Designing a minibinder against [ribosomal protein bS18]-alanine N-acetyltransferase

The target is [ribosomal protein bS18]-alanine N-acetyltransferase from Rhodobacterales.

Target sequence: MIPETMAALHRRADAASRHWSAAEYAQLSTAENGLLICGNHGFVLGQLSASEAEIFMIIVDPTHQRRGLGLVYLSRFETKAHSAGATRVFLEVAASNQPAQALYKRAGYQRVGTRKNYYKAPEAQPEDALVLQKVIA

Starting binder: MIRVYIRRIVLDDGTEAFAFINPNGEEDYIEIPENATPEEYRMAYNLLRRMVLDAYAGYDIEIILE

All structures and binding outcomes here are computed predictions, not assay results.

1. With Asp28Ser+Leu47Phe, the design is predicted to bind more weakly than the starting binder, which remains the baseline. Asp28, on the binder's third strand, lies against target Arg115 and hydrogen-bonds to the backbone of target Lys116, while Leu47, on the binder's helix, rests on target Phe90. The edited binder cannot be placed reliably, leaving no new contacts to show which edit is responsible.

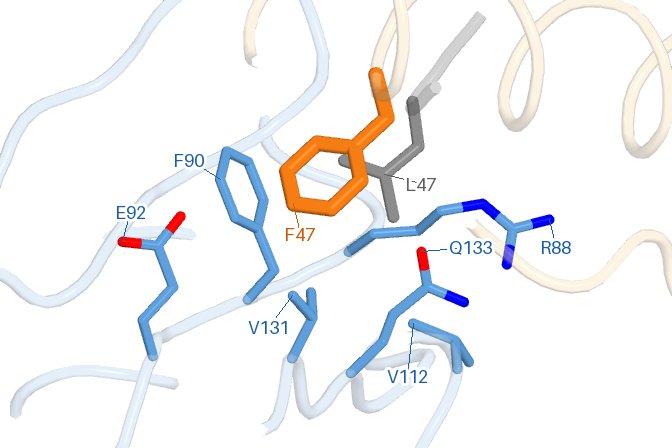
Leu47Phe, with the old side chain in gray, the new one in orange and target residues including Phe90 and Val131 in blue. The close-ups each come from a single predicted structure, whose polar contacts are dashed; the description keeps to bonds found in a majority of the models.

2. Glu31Lys+Ala55Ser outperforms the baseline in silico, and both edits are kept. Binder Lys31 preserves the glutamate's packing and backbone pairing with target Val112. On the helix, Ser55 hydrogen-bonds to target Arg115, where alanine had no lasting contact. That bond may explain the gain, though the charge reversal near target Arg111 could also contribute.

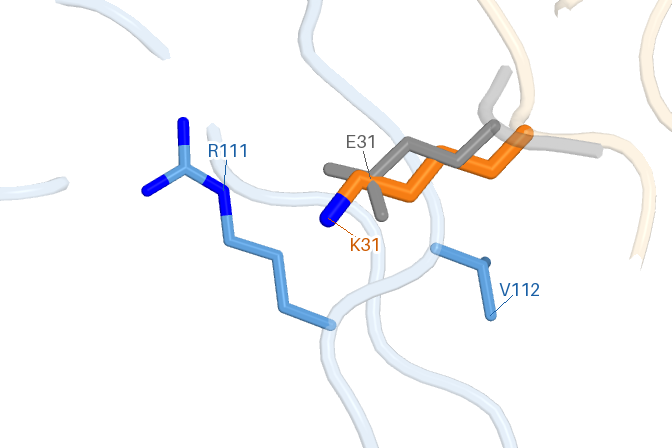
Glu31Lys beside target Arg111 and Val112.

3. Glu26Asp+Ile30Gln is predicted to bind far worse and is dropped. In the baseline strand, Glu26 contacts target Lys116 and hydrogen-bonds to target Asn117, while Ile30 sits against target Val112 and Val131. No dependable complex emerges after the edits. Polar glutamine plausibly suits those valines poorly, but its effect cannot be separated from that of Asp26.

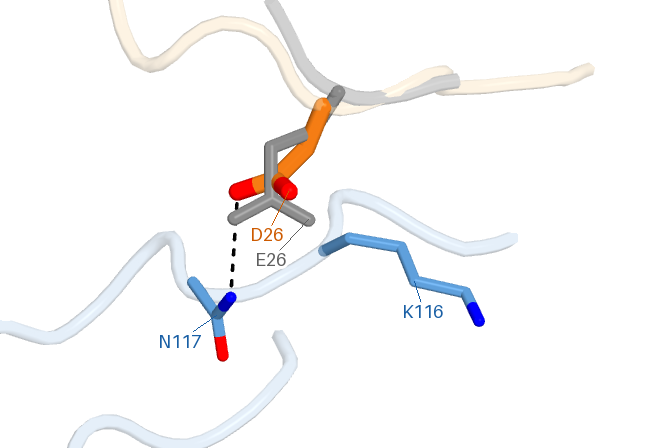
Glu26Asp with target Lys116 and Asn117.

4. Tyr29Trp is predicted to be harmless but no real help, so the baseline keeps tyrosine. Either ring lies over target Gly113 and Thr114, and the backbone pairing with Thr114 persists. Tyrosine's additional hydrogen bond to that threonine disappears, suggesting that packing and strand pairing matter more here.

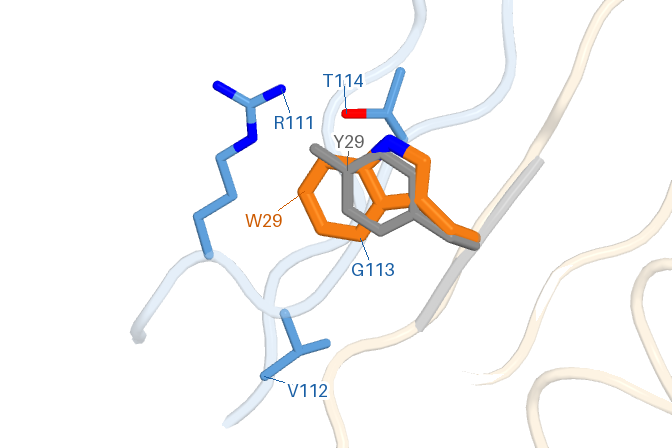
Tyr29Trp alongside target Arg111 through Thr114.

5. With Met51Leu, the modelled interface improves, giving a new baseline. This helix position leans on target Arg115 before and after, so the contacts alone do not explain the gain. Leucine is less flexible than methionine and may fill the same space at a lower cost in ordering.

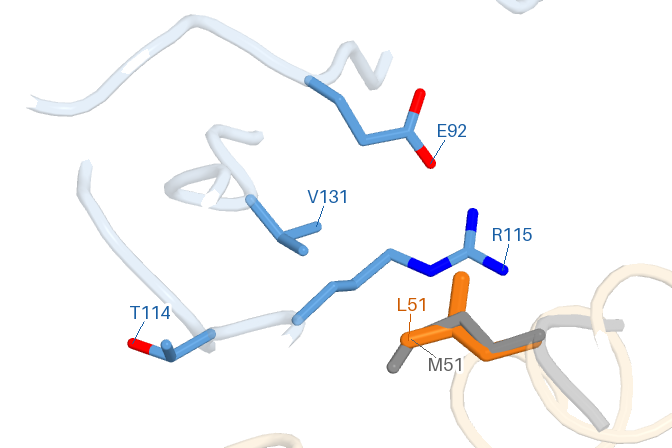
Met51Leu among target Glu92, Arg115 and Val131.

6. Leu47Trp+Asp54Arg underperforms badly in silico and is set aside. Binder Trp47 still meets target Phe90 and extends to target Glu52 and Glu54. Binder position 54 trades its salt bridge with target Arg115 for bridges with target Glu54 and Glu92. Meanwhile, binder Ile30 and Arg50 come away from target Val112 and Phe90, respectively. The larger side chains seem to win new contacts at the expense of better ones.

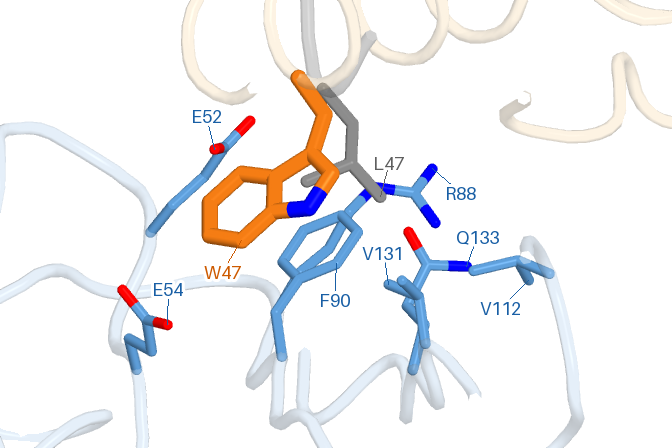
Leu47Trp with target residues including Glu52, Glu54 and Phe90.

7. The Met43Ala+Leu53Arg design is predicted to bind much more tightly and becomes the baseline. On the helix, Ala43 touches target Arg88 as methionine did, and position 53 has no persistent target contact in either form. Binder Arg50 even loses its salt bridge to target Glu52, so the contacts offer no clear explanation. Less crowding at 43 or a more polar helix surface at 53 could be responsible.

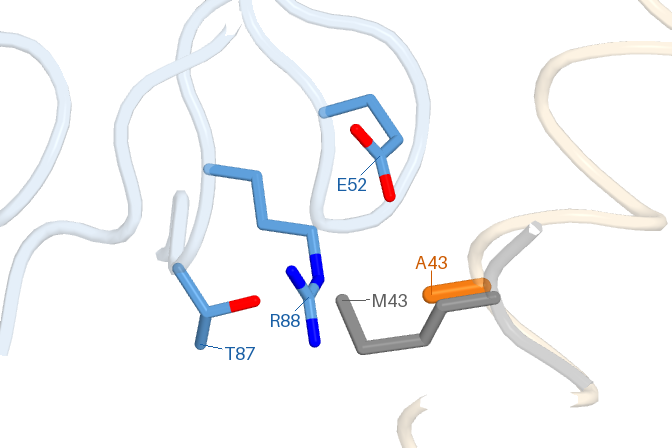
Met43Ala near target Glu52, Thr87 and Arg88.

8. With Glu27Gln+Leu51Glu, the modelled interface deteriorates sharply, and the baseline stands. Binder position 27 only grazes target Lys116 either way. Glu51 keeps leucine's contact with target Arg115 but brings a negative charge close to target Glu92. That repulsion is the likelier cause, and the return of the bridge between binder Arg50 and target Glu52 does not rescue the design.

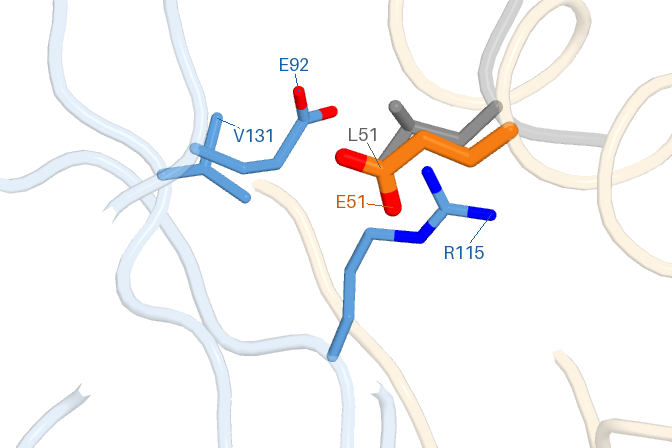
Leu51Glu with target Glu92, Arg115 and Val131.

9. Leu51Tyr is predicted to be very harmful, so leucine stays. Tyrosine retains the contact with target Arg115, adds target Phe90, Glu92 and Val131, and hydrogen-bonds to the glutamate. However, binder Ile30 loses its packing against target Val112. The ring may be too large for this site, disturbing the neighboring strand as it fits in.

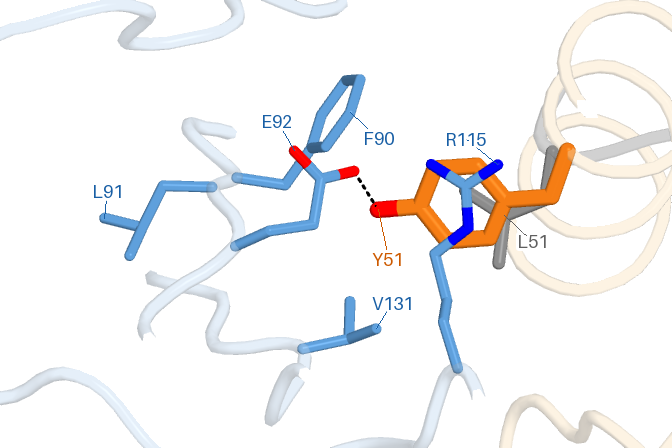
Leu51Tyr among target Phe90, Glu92, Arg115 and Val131.

10. Asn24Tyr+Ala43Tyr is predicted to bind much more weakly and is discarded. In a binder loop, Tyr24 settles against target Lys120, which asparagine only brushed. Tyr43 keeps alanine's contact with target Arg88 and adds packing and hydrogen bonds with target Glu52 and Gln133, while binder Arg50 again bridges to that glutamate. These gains do not account for the decline, though a preference for little bulk at 43 would agree with design 7.

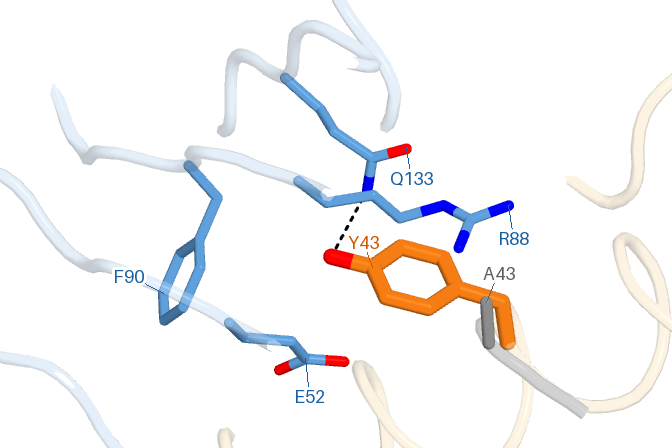
Ala43Tyr with target Glu52, Arg88, Phe90 and Gln133.

11. Asp28Ile underperforms by a wide margin in silico and is not kept. Isoleucine still lies against target Arg115, but its side chain cannot hydrogen-bond to the backbone of target Lys116. Nearby, binder Glu27 pairs with that backbone, and binder Glu26 exchanges its Lys116 contact and Asn117 hydrogen bond for packing on target Asn117 and a salt bridge to target Lys120. Both the lost aspartate and isoleucine's branched shape may contribute to the setback.

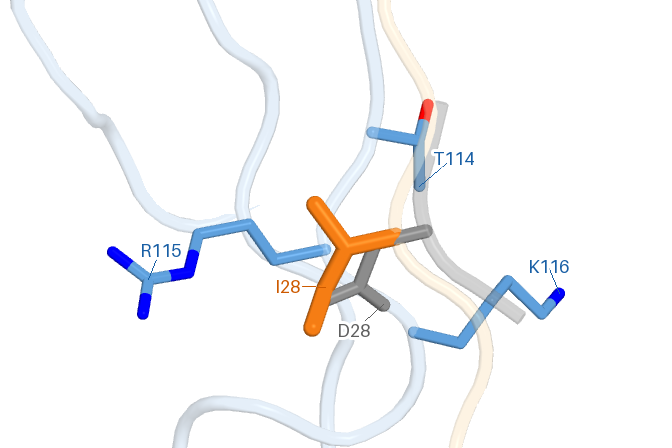
Asp28Ile beside target Thr114, Arg115 and Lys116.

12. Asp28Trp+Arg50Leu leaves predicted binding about level, and the baseline is unchanged. Trp28 keeps the contact with target Arg115 but loses the bond to target Lys116, and binder Glu26 and Glu27 gain the same contacts as in design 11. Leu50 stays on target Phe90 without arginine's salt bridge to target Glu54. Binder Asp54 and Ser55 also release target Arg115, and binder Ile30 leaves target Val112. Why so many losses are tolerated is unclear, though hydrophobic packing may compensate.

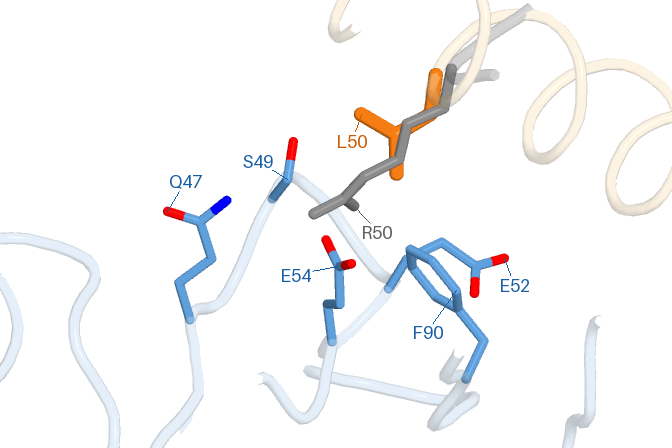
Arg50Leu with target residues including Glu52, Glu54 and Phe90.

13. Ser55Asp is predicted to bind far worse, so serine remains. The hydrogen bond to target Arg115 becomes a salt bridge, which by itself does not explain the loss. A carboxylate costs more to strip of water than a hydroxyl, and it may also be repelled by neighboring binder Asp54.

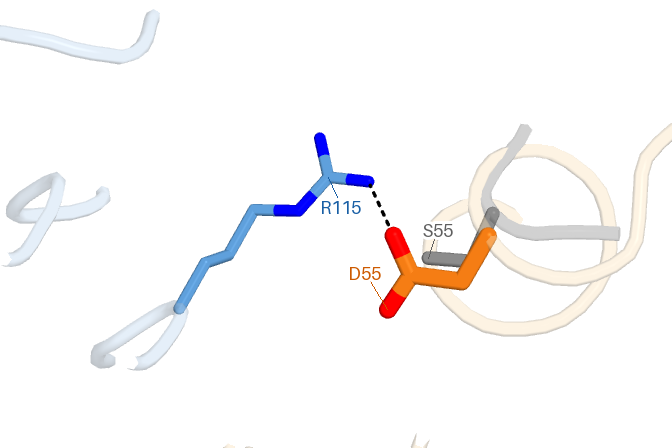
Ser55Asp next to target Arg115.

14. Glu26Gly+Val52Ala is predicted to be helpful, and both edits join the baseline. Gly26 gives up the hydrogen bond to target Asn117 and hardly reaches target Lys116, while helix position 52 makes no stable target contact before or after. New hydrogen bonds appear elsewhere: binder Asn22 to the target Lys116 backbone, binder Arg50 to the target Glu52 backbone, and the binder Leu51 backbone to target Arg115. One or both smaller residues may let the binder seat more closely.

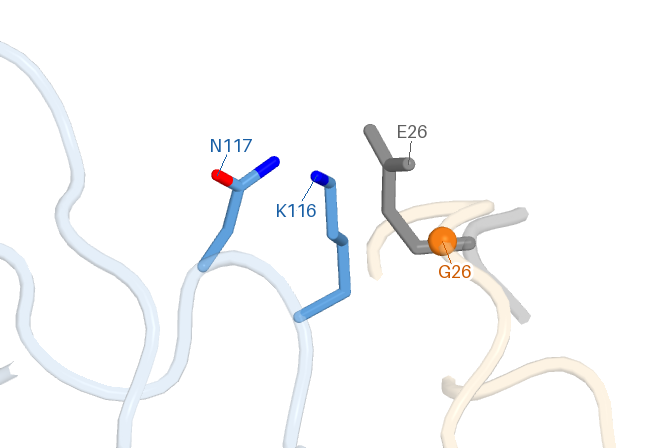
Glu26Gly near target Lys116 and Asn117.

15. With Glu39Lys+Leu51Tyr, the modelled interface deteriorates markedly, and neither edit is retained. Helix position 39 loses only a glancing contact with target Arg88. Tyr51 repeats its contacts from design 9 and lacks leucine's backbone bond to target Arg115. Binder Ile30 again leaves target Val112, binder Ala43 leaves target Arg88, and binder Arg50 loses its bond to target Glu52. Since Leu51Tyr was damaging alone, it is the likely culprit.

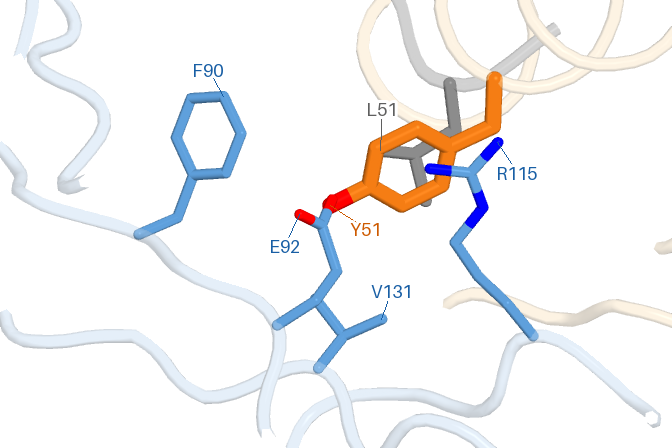
Leu51Tyr with target Phe90, Glu92, Arg115 and Val131.

16. Asn24Asp is predicted to bind about as well as the baseline, which keeps asparagine. This loop residue's hydrogen bond to target Lys120 becomes a salt bridge. Between two loops, where water probably screens charges, the ion pair may offer little advantage.

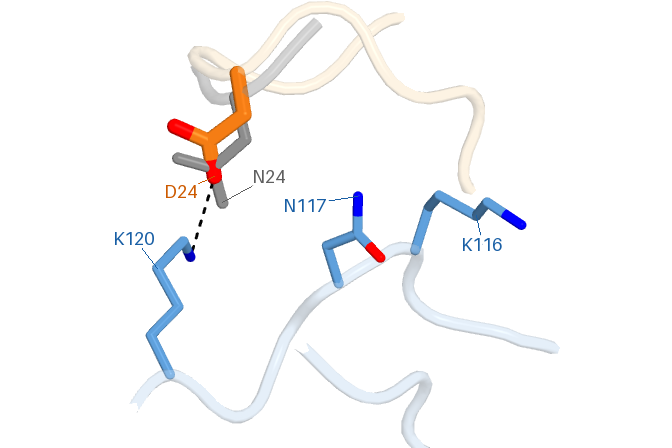
Asn24Asp with target Lys116, Asn117 and Lys120.

The best overall is design 14, carrying Glu26Gly+Glu31Lys+Met43Ala+Met51Leu+Val52Ala+Leu53Arg+Ala55Ser. Its interface is modelled with confidence, and it is predicted to bind far better than the starting binder.

Final sequence: MIRVYIRRIVLDDGTEAFAFINPNGGEDYIKIPENATPEEYRAAYNLLRRLARDSYAGYDIEIILE

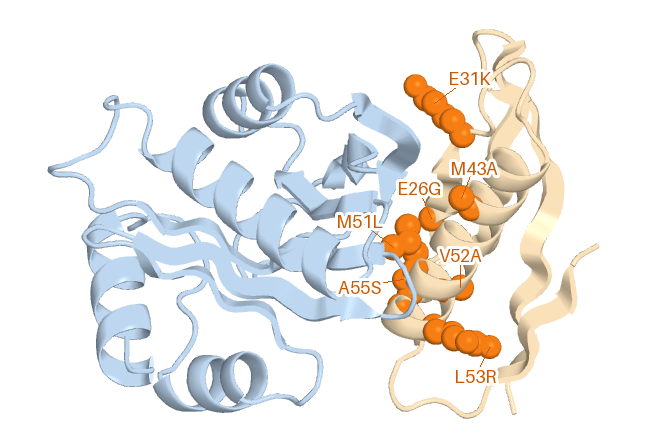
The final complex, with the target in pale blue, the binder in pale orange and side chains that differ from the start as orange spheres.

The predictions favor a binder strand whose positions 29 and 31 pair, backbone to backbone, with target Thr114 and Val112. Along that strand, they support tyrosine or tryptophan at 29, hydrophobic Ile30 against target Val112 and Val131, and aspartate over isoleucine at 28.

On the helix, they favor surrounding target Arg115 with a compact hydrophobic Leu51, an acidic Asp54 and a small, neutral Ser55, while binder Leu47 and Arg50 cover target Phe90. Small residues at binder positions 26, 43 and 52, along with Lys31 and Arg53, accompany predicted gains, but only in paired edits.

They argue against tyrosine at binder position 51 and aspartate at 55 and, less directly, against an acid at 51, aromatic bulk at 43 or 47, a polar residue at 30 and a positive charge at 54. On this surface, a close fit appears to serve predicted binding better than extra contacts from larger side chains.